User: The target is 2-amino-4-hydroxy-6-hydroxymethyldihydropteridine pyrophosphokinase from Posidoniimonas, possibly just one domain of it: MPQCLLALGANLGDALSTLMQSAKAIGVLPGVRLQRVSRLIESAPVGGPADQPRFTNGAATIETELPPHELLHALHEVEQRFGRQRRDRWEARTLDIDLLLYGDRASSENGVQTPHPRMTFRPFVMIPAAEIAGETTHPLLGRPLGELDQLRAAGANKLAVLGGPSWLVELARGCVGANGPEVVTNFDPDALPPRLSVINDNPAPLIGAGPTLWTPEDAPHDALRQDLTAAIQCVWPGLG

The starting design is a 68-residue minibinder: MQSELYRFAFETLLSQAEALDSSSYPEFKEEAEKILEELADEAITEEEIDEASERFYALLDAFLAENR

In silico complex, binder last:
Amino acid sequence: MPQCLLALGANLGDALSTLMQSAKAIGVLPGVRLQRVSRLIESAPVGGPADQPRFTNGAATIETELPPHELLHALHEVEQRFGRQRRDRWEARTLDIDLLLYGDRASSENGVQTPHPRMTFRPFVMIPAAEIAGETTHPLLGRPLGELDQLRAAGANKLAVLGGPSWLVELARGCVGANGPEVVTNFDPDALPPRLSVINDNPAPLIGAGPTLWTPEDAPHDALRQDLTAAIQCVWPGLG
Amino acid sequence: MQSELYRFAFETLLSQAEALDSSSYPEFKEEAEKILEELADEAITEEEIDEASERFYALLDAFLAENR
Repeated sequence: MPQCLLALGANLGDALSTLMQSAKAIGVLPGVRLQRVSRLIESAPVGGPADQPRFTNGAATIETELPPHELLHALHEVEQRFGRQRRDRWEARTLDIDLLLYGDRASSENGVQTPHPRMTFRPFVMIPAAEIAGETTHPLLGRPLGELDQLRAAGANKLAVLGGPSWLVELARGCVGANGPEVVTNFDPDALPPRLSVINDNPAPLIGAGPTLWTPEDAPHDALRQDLTAAIQCVWPGLG
Repeated sequence: MQSELYRFAFETLLSQAEALDSSSYPEFKEEAEKILEELADEAITEEEIDEASERFYALLDAFLAENR
């Protein structure tokens, strides 16, 4: 049975109760067995409306016999039961469940994308994930999750933009500014990896990298800008 | 509360372990319930919560290894 890694998040009202109930609901899904849950942490929102409440985040590991798309569907049904039952538009109860890893498989079919293309640089994902699955190898980066979590701060103070159009490199330079990291277009895979690498391509194995954002070549420019800006904020939260 | 999350999750893990119908479940349950009582203490510290959760997972891992 493949082991899967989930990210859990809730950002309103009774977030603790929502996360507790979601872990139970996941653990009783047919073909799913709960293994571990992490501590919860609070985080500032990244992106979205400026007046959003703080998020409460955690991680869980499960075993499953469900194929990836069926698992994702079941997880979405749990989300709707606990997070999408919005009775009051002022204080929406939002439960987010992300499928981060499905065993050691890489998949980008039927709405499933594992490894999750935005997991490795997000502290609210990686801190809880590393607690319960720190020795698990990221199947595209070949590094333990615990190491990836450390490299977000301990990596070389660089932002690597690998591939993609020159305007993306210039956008990255603009985002980090004069006091930010050096923006590079390559790095030595035998050296300390950059704290963030951005690849304007589909997910594929990446030798020598640390935290990585994959963004498809065909993504709209606004989506690329949003993803890049959010990733930079996760790795360099003091840049303004 | 971290202790409340762990208590809720650990009760789910106990239910899953009970479903294996192992002869070693009563001893596992007895030890696991002591940990749940520690987590229910309102005075429990964050360090004690971490230690209790590590003990619970080690106990569960040992039980599952006997029943694979």

How does it sit on the target?

Advisor: The binder's first helix lays Leu5, Phe8, Ala9, Thr12 and Leu13 across a largely hydrophobic surface that includes target Met20, Leu34, Val37 and Leu40. Binder Gln2, Tyr6 and Gln16 hydrogen bond to the target backbone at Leu40, Arg39 and Leu34, respectively. From the third helix, Tyr57 bonds to the backbone of target Val37, while Glu46 and Asp50 form salt bridges with target Arg39, and Asp61 with target Arg36.

All structures and outcomes here are computed, with each verdict resting on a predicted interface's score rather than an experiment. Each round is compared with the incumbent, the best design so far.

User: What happens on changing binder Gln2 to Tyr, at the start of the first helix?

Advisor: This is predicted to impair binding. Glutamine rests against target Arg39 and Leu40 and hydrogen bonds to the Leu40 backbone. Tyrosine still touches Leu40 but loses the bond, and the salt bridge from binder Glu46 to target Arg39 also goes. The ring seems a poor substitute for a well-placed amide.

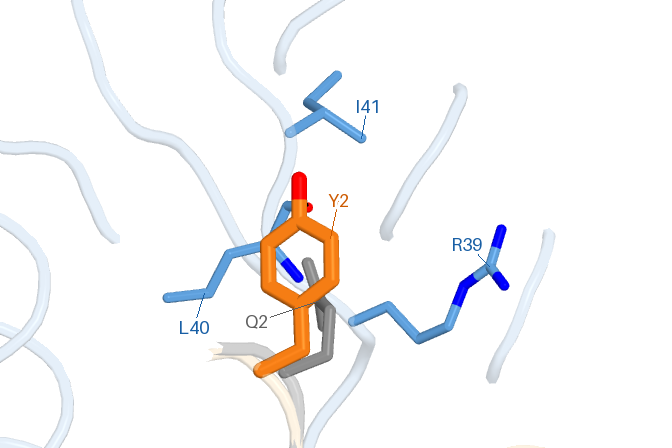
Binder Gln2 to Tyr beside target Arg39, Leu40 and Ile41, with the old side chain gray, the new one orange and target residues blue. The close-ups each come from a single predicted structure, whose polar contacts are dashed; only those that persist from model to model count as bonds in the text.

User: And Gln2 to Glu?

Advisor: Predicted affinity decreases. The binder adopts a different pose, in which the glutamate pairs with target Arg33 instead of meeting Arg39 and Leu40. Glutamate has nearly glutamine's shape, but its charged side chain cannot donate a hydrogen bond, which may be why the original arrangement is lost. Gln2 stays.

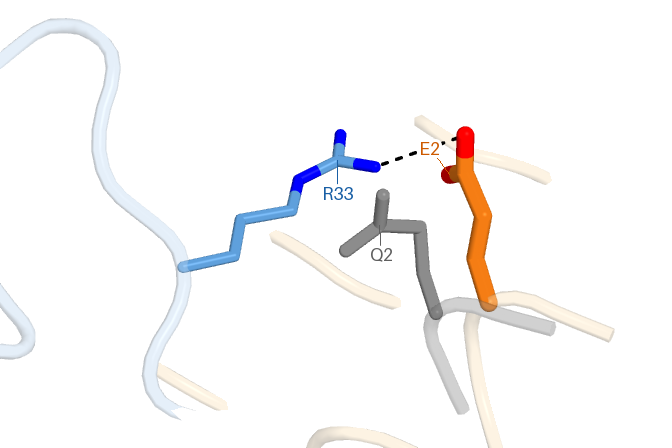
Binder Gln2 to Glu near target Arg33, with the old binder laid onto the new pose.

User: What about Glu4 to Asn, in the same helix?

Advisor: The variant is inferior by the score and is set aside. Both side chains touch target Met20. Binder Tyr6 loses its contact with target Ser38, but the contacts offer no clear explanation.

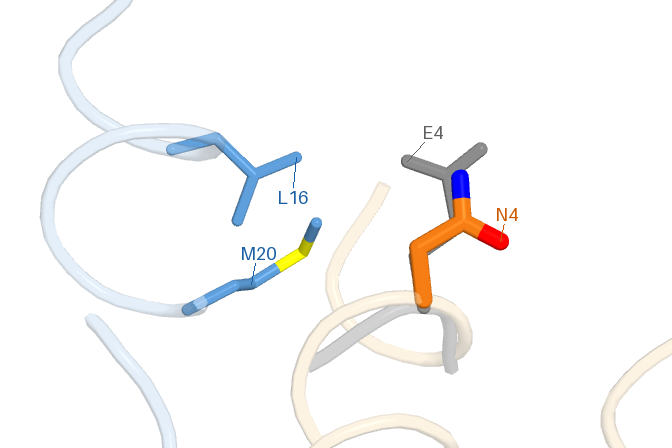
Binder Glu4 to Asn with target Leu16 and Met20.

User: Farther along that helix, how does Gln16 to Val fare?

Advisor: It is predicted to bind far worse. Glutamine lies against target Arg33 and Leu34 and hydrogen bonds to the Leu34 backbone, whereas the valine variant cannot be placed reliably on the target. Valine is short and has no polar group, so it probably removes an anchor to this strand. The starting design remains the incumbent.

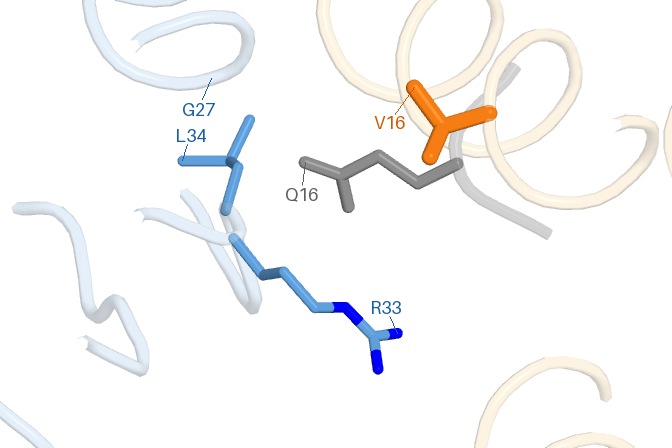
Binder Gln16 to Val near target Gly27, Arg33 and Leu34, with the variant laid onto the earlier design's pose.

User: What does Phe8 to Val do in the first helix?

Advisor: This change is predicted to improve binding and is carried forward. Phenylalanine touches target Met20, Gln21 and Lys24, while valine touches only Met20. Binder Tyr6 also loses a hydrogen bond to target Glu131. Lost contacts do not explain a gain, though the smaller side chain may fit more comfortably against the target helix.

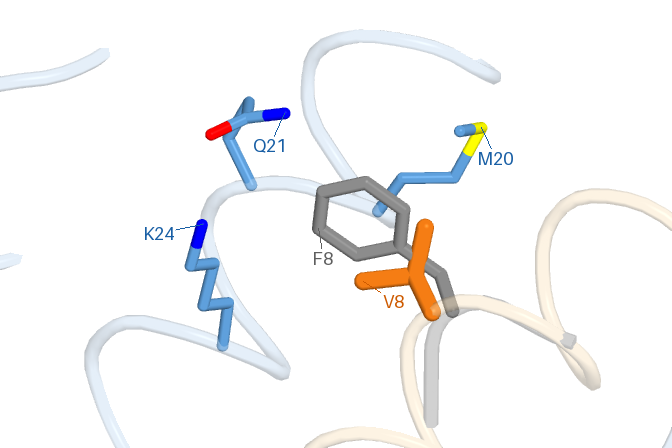
Binder Phe8 to Val facing target Met20, Gln21 and Lys24.

User: And Thr12 to Val, one turn along?

Advisor: Predicted affinity increases, so Val12 joins Val8 in the incumbent. Valine keeps threonine's contacts with target Gly27 and Leu34 and adds Lys24, although binder Glu46 loses its salt bridge to target Arg39. Replacing a hydroxyl with a methyl preserves the branched shape and probably better suits the leucine and the nonpolar stem of the lysine.

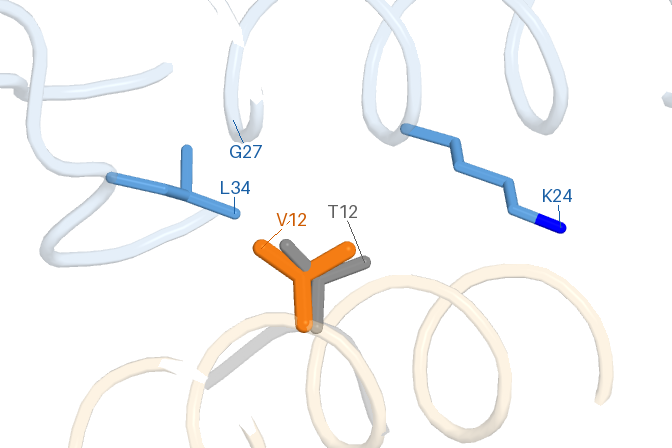
Binder Thr12 to Val among target Lys24, Gly27 and Leu34.

User: How does Gln2 to Arg compare with this incumbent?

Advisor: It is computed to be strongly unfavorable. In the incumbent, glutamine touches target Arg39 and hydrogen bonds to the backbones of Ser38 and Leu40. Arginine merely leans on Leu40, and the return of the bond between binder Tyr6 and target Glu131 does not compensate. All three replacements lose the Leu40 backbone bond, suggesting that this is what makes Gln2 worth keeping.

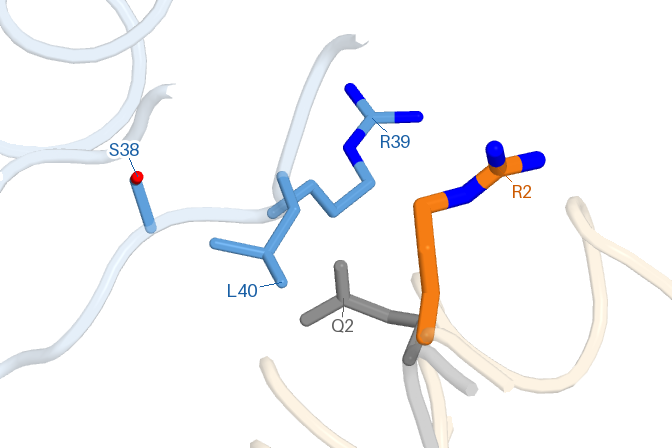
Binder Gln2 to Arg beside target Ser38, Arg39 and Leu40.

User: In the third helix, what comes of Tyr57 to Trp?

Advisor: Predicted affinity decreases sharply, and tyrosine stays. Tyrosine lies against target Arg36 and hydrogen bonds to the Val37 backbone. Tryptophan touches both residues but makes no such bond. A larger ring apparently cannot replace a hydroxyl positioned to meet the strand.

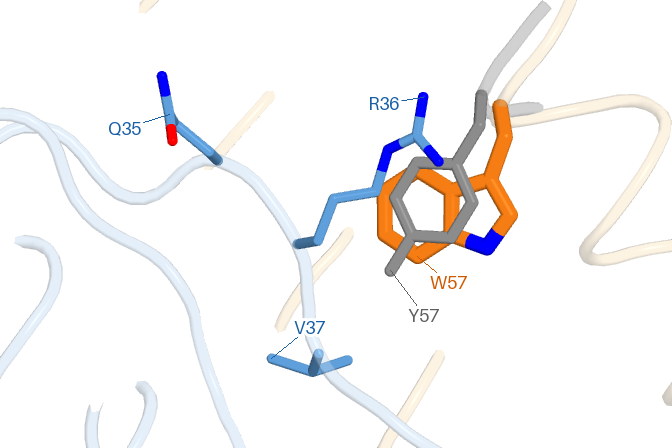
Binder Tyr57 to Trp alongside target Gln35, Arg36 and Val37.

User: Back in the first helix, what about Glu4 to Tyr?

Advisor: The variant is predicted to bind worse and is dropped. Glutamate touches target Leu16 and Met20 in the incumbent, while tyrosine keeps only Met20, and binder Gln2 loses its bond to target Ser38. Both asparagine and tyrosine remove a negative charge that can stabilize the beginning of a helix, which is one possible common cause.

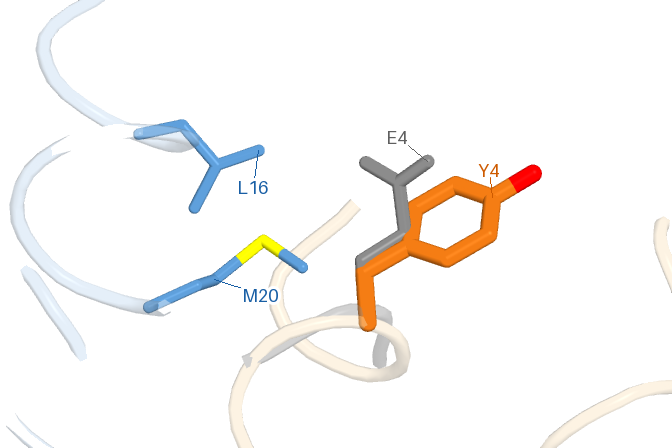
Binder Glu4 to Tyr with target Leu16 and Met20.

User: What is the outcome for Tyr57 to Leu?

Advisor: It is far inferior by the score. Where tyrosine engages target Arg36 and the Val37 backbone, leucine leaves the binder with no dependable placement. With both a larger and a smaller hydrophobic residue faring badly, tyrosine's reach and hydroxyl look important, and it is retained.

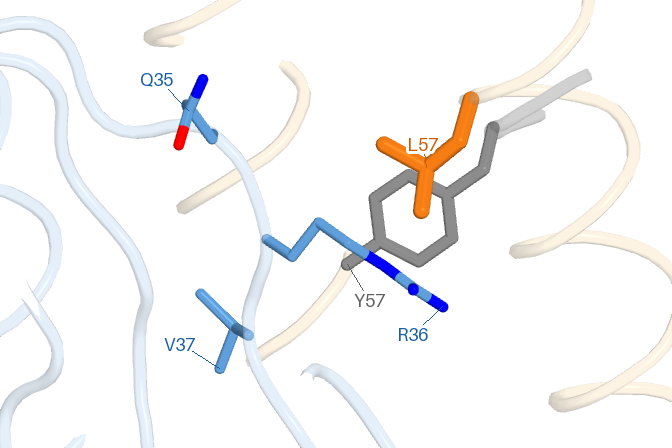
Binder Tyr57 to Leu with target Gln35, Arg36 and Val37.

User: And Tyr6 to Val, in the first helix?

Advisor: This is predicted to impair binding severely, so Tyr6 remains. The incumbent's tyrosine touches target Val37, but valine makes no lasting contact. Binder Gln2 also loses its bond to target Ser38, while binder Glu46 regains its salt bridge to target Arg39. Valine is probably too short to reach the target from here.

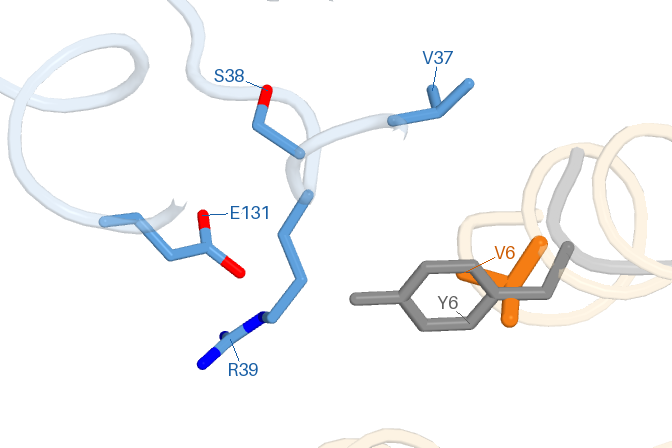
Binder Tyr6 to Val near target Val37, Ser38, Arg39 and Glu131.

User: How does the round with Asp50 to Ala, in the third helix, turn out?

Advisor: Predicted affinity is about the same, and the incumbent stands. Aspartate lies against target Arg39 and forms a salt bridge with it, whereas alanine has no consistent partner. Elsewhere, binder Leu5 gains contact with target Val37, and binder Gln2 loses its bond to target Ser38. The salt bridge seems dispensable, perhaps because water competes well for surface charges.

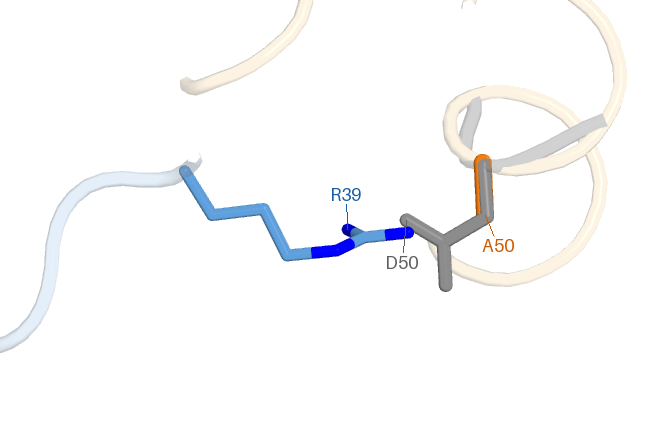
Binder Asp50 to Ala opposite target Arg39.

User: What about Leu5 to Phe, in the first helix?

Advisor: The change is computed to be favorable, and Phe5 enters the incumbent. Leucine touches target Met20 and Leu40; phenylalanine keeps both and adds Leu19 and Val37. The ring likely fills this hydrophobic patch more completely. The bridge from binder Glu46 to target Arg39 also returns, while binder Gln2 loses its bond to target Ser38 and binder Glu4 its contact with target Met20.

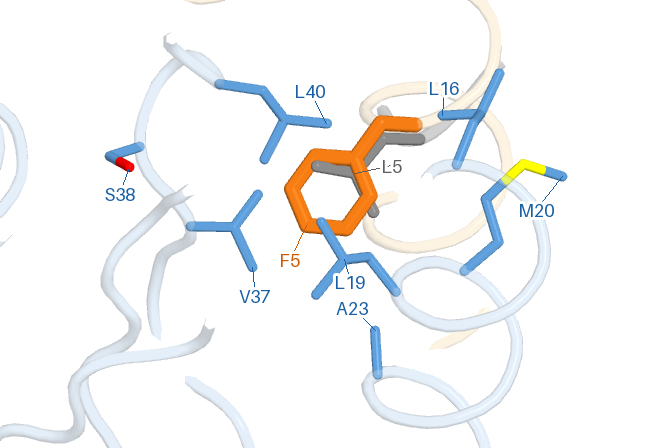
Binder Leu5 to Phe amid target residues including Leu19, Met20, Val37 and Leu40.

User: What does Gln16 to Glu do?

Advisor: It is about level by the score, so glutamine stays. Glutamate preserves the contacts with target Arg33 and Leu34, including a hydrogen bond to the Leu34 backbone. Set beside the valine result, this suggests that length and a hydrogen bond acceptor matter more here than charge.

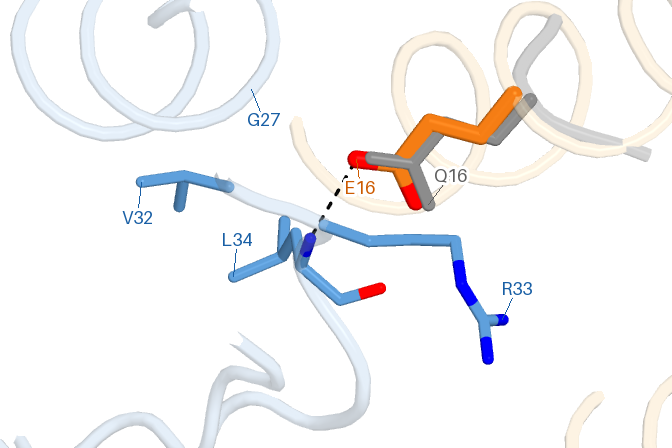
Binder Gln16 to Glu beside target Gly27, Val32, Arg33 and Leu34.

User: And Leu64 to Trp, late in the third helix?

Advisor: Predicted binding is essentially unchanged, and the change is not kept. Leucine only grazes target Arg33, while tryptophan settles against it, and binder Tyr6 gains a bond to the backbone of target Arg39. Extra contact at this edge of the interface appears to add little.

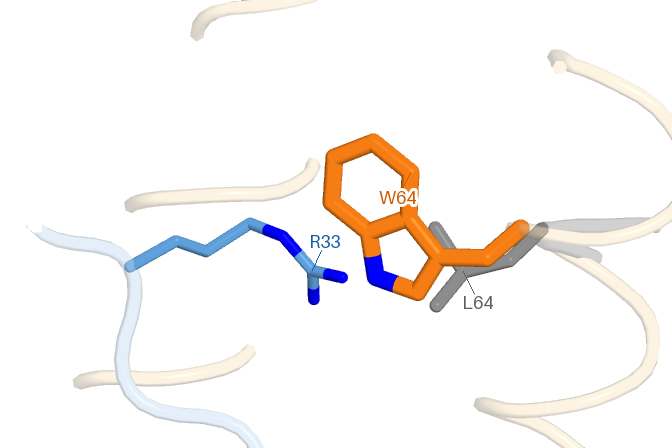
Binder Leu64 to Trp next to target Arg33.

User: What happens with Arg68 to Lys, in the binder's tail?

Advisor: It is computed to be neutral, and Arg68 is retained. Neither side chain holds a persistent contact with the target, so exchanging one positive residue for another would be expected to matter little.

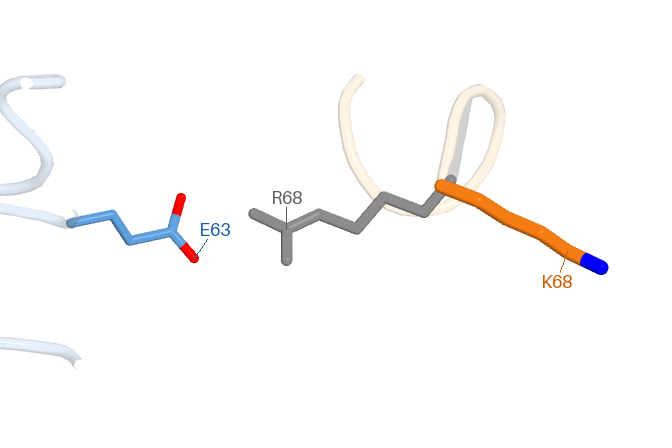
Binder Arg68 to Lys, shown with target Glu63.

User: Which design is best overall?

Advisor: The best combines Phe8 to Val, Thr12 to Val and Leu5 to Phe: MQSEFYRVAFEVLLSQAEALDSSSYPEFKEEAEKILEELADEAITEEEIDEASERFYALLDAFLAENR

It is predicted to bind far better than the starting design, and its interface is modelled with confidence. All three changes lie on one face of the first helix.

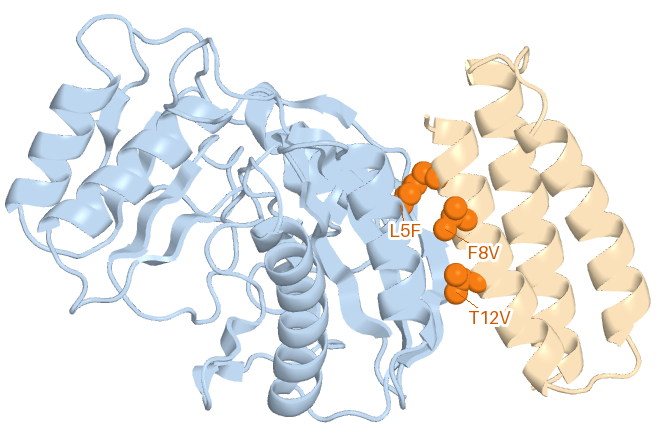
The whole final complex, with the target pale blue, the binder pale orange and the side chains that differ from the start as orange spheres.

User: What does this target want from a binder?

Advisor: The predictions favor a hydrophobic helix face with side chains sized to each site. That means an aromatic ring at binder position 5 against target Leu19, Met20, Val37 and Leu40, a compact valine at 8 against target Met20 and Lys24, and valine over threonine at 12, near target Gly27 and Leu34. At position 6 they favor tyrosine's reach.

They also favor side chains that hydrogen bond to the target backbone: binder Gln2 to target Leu40, Gln16 or Glu16 to target Leu34, and Tyr57 to target Val37. The binder's Asp50 salt bridge, added bulk at 64 and the choice of positive residue at 68 appear to matter little. The changes to avoid, by these predictions, are those that give up the three backbone bonds, shorten Tyr6 to valine, or replace Glu4 with asparagine or tyrosine.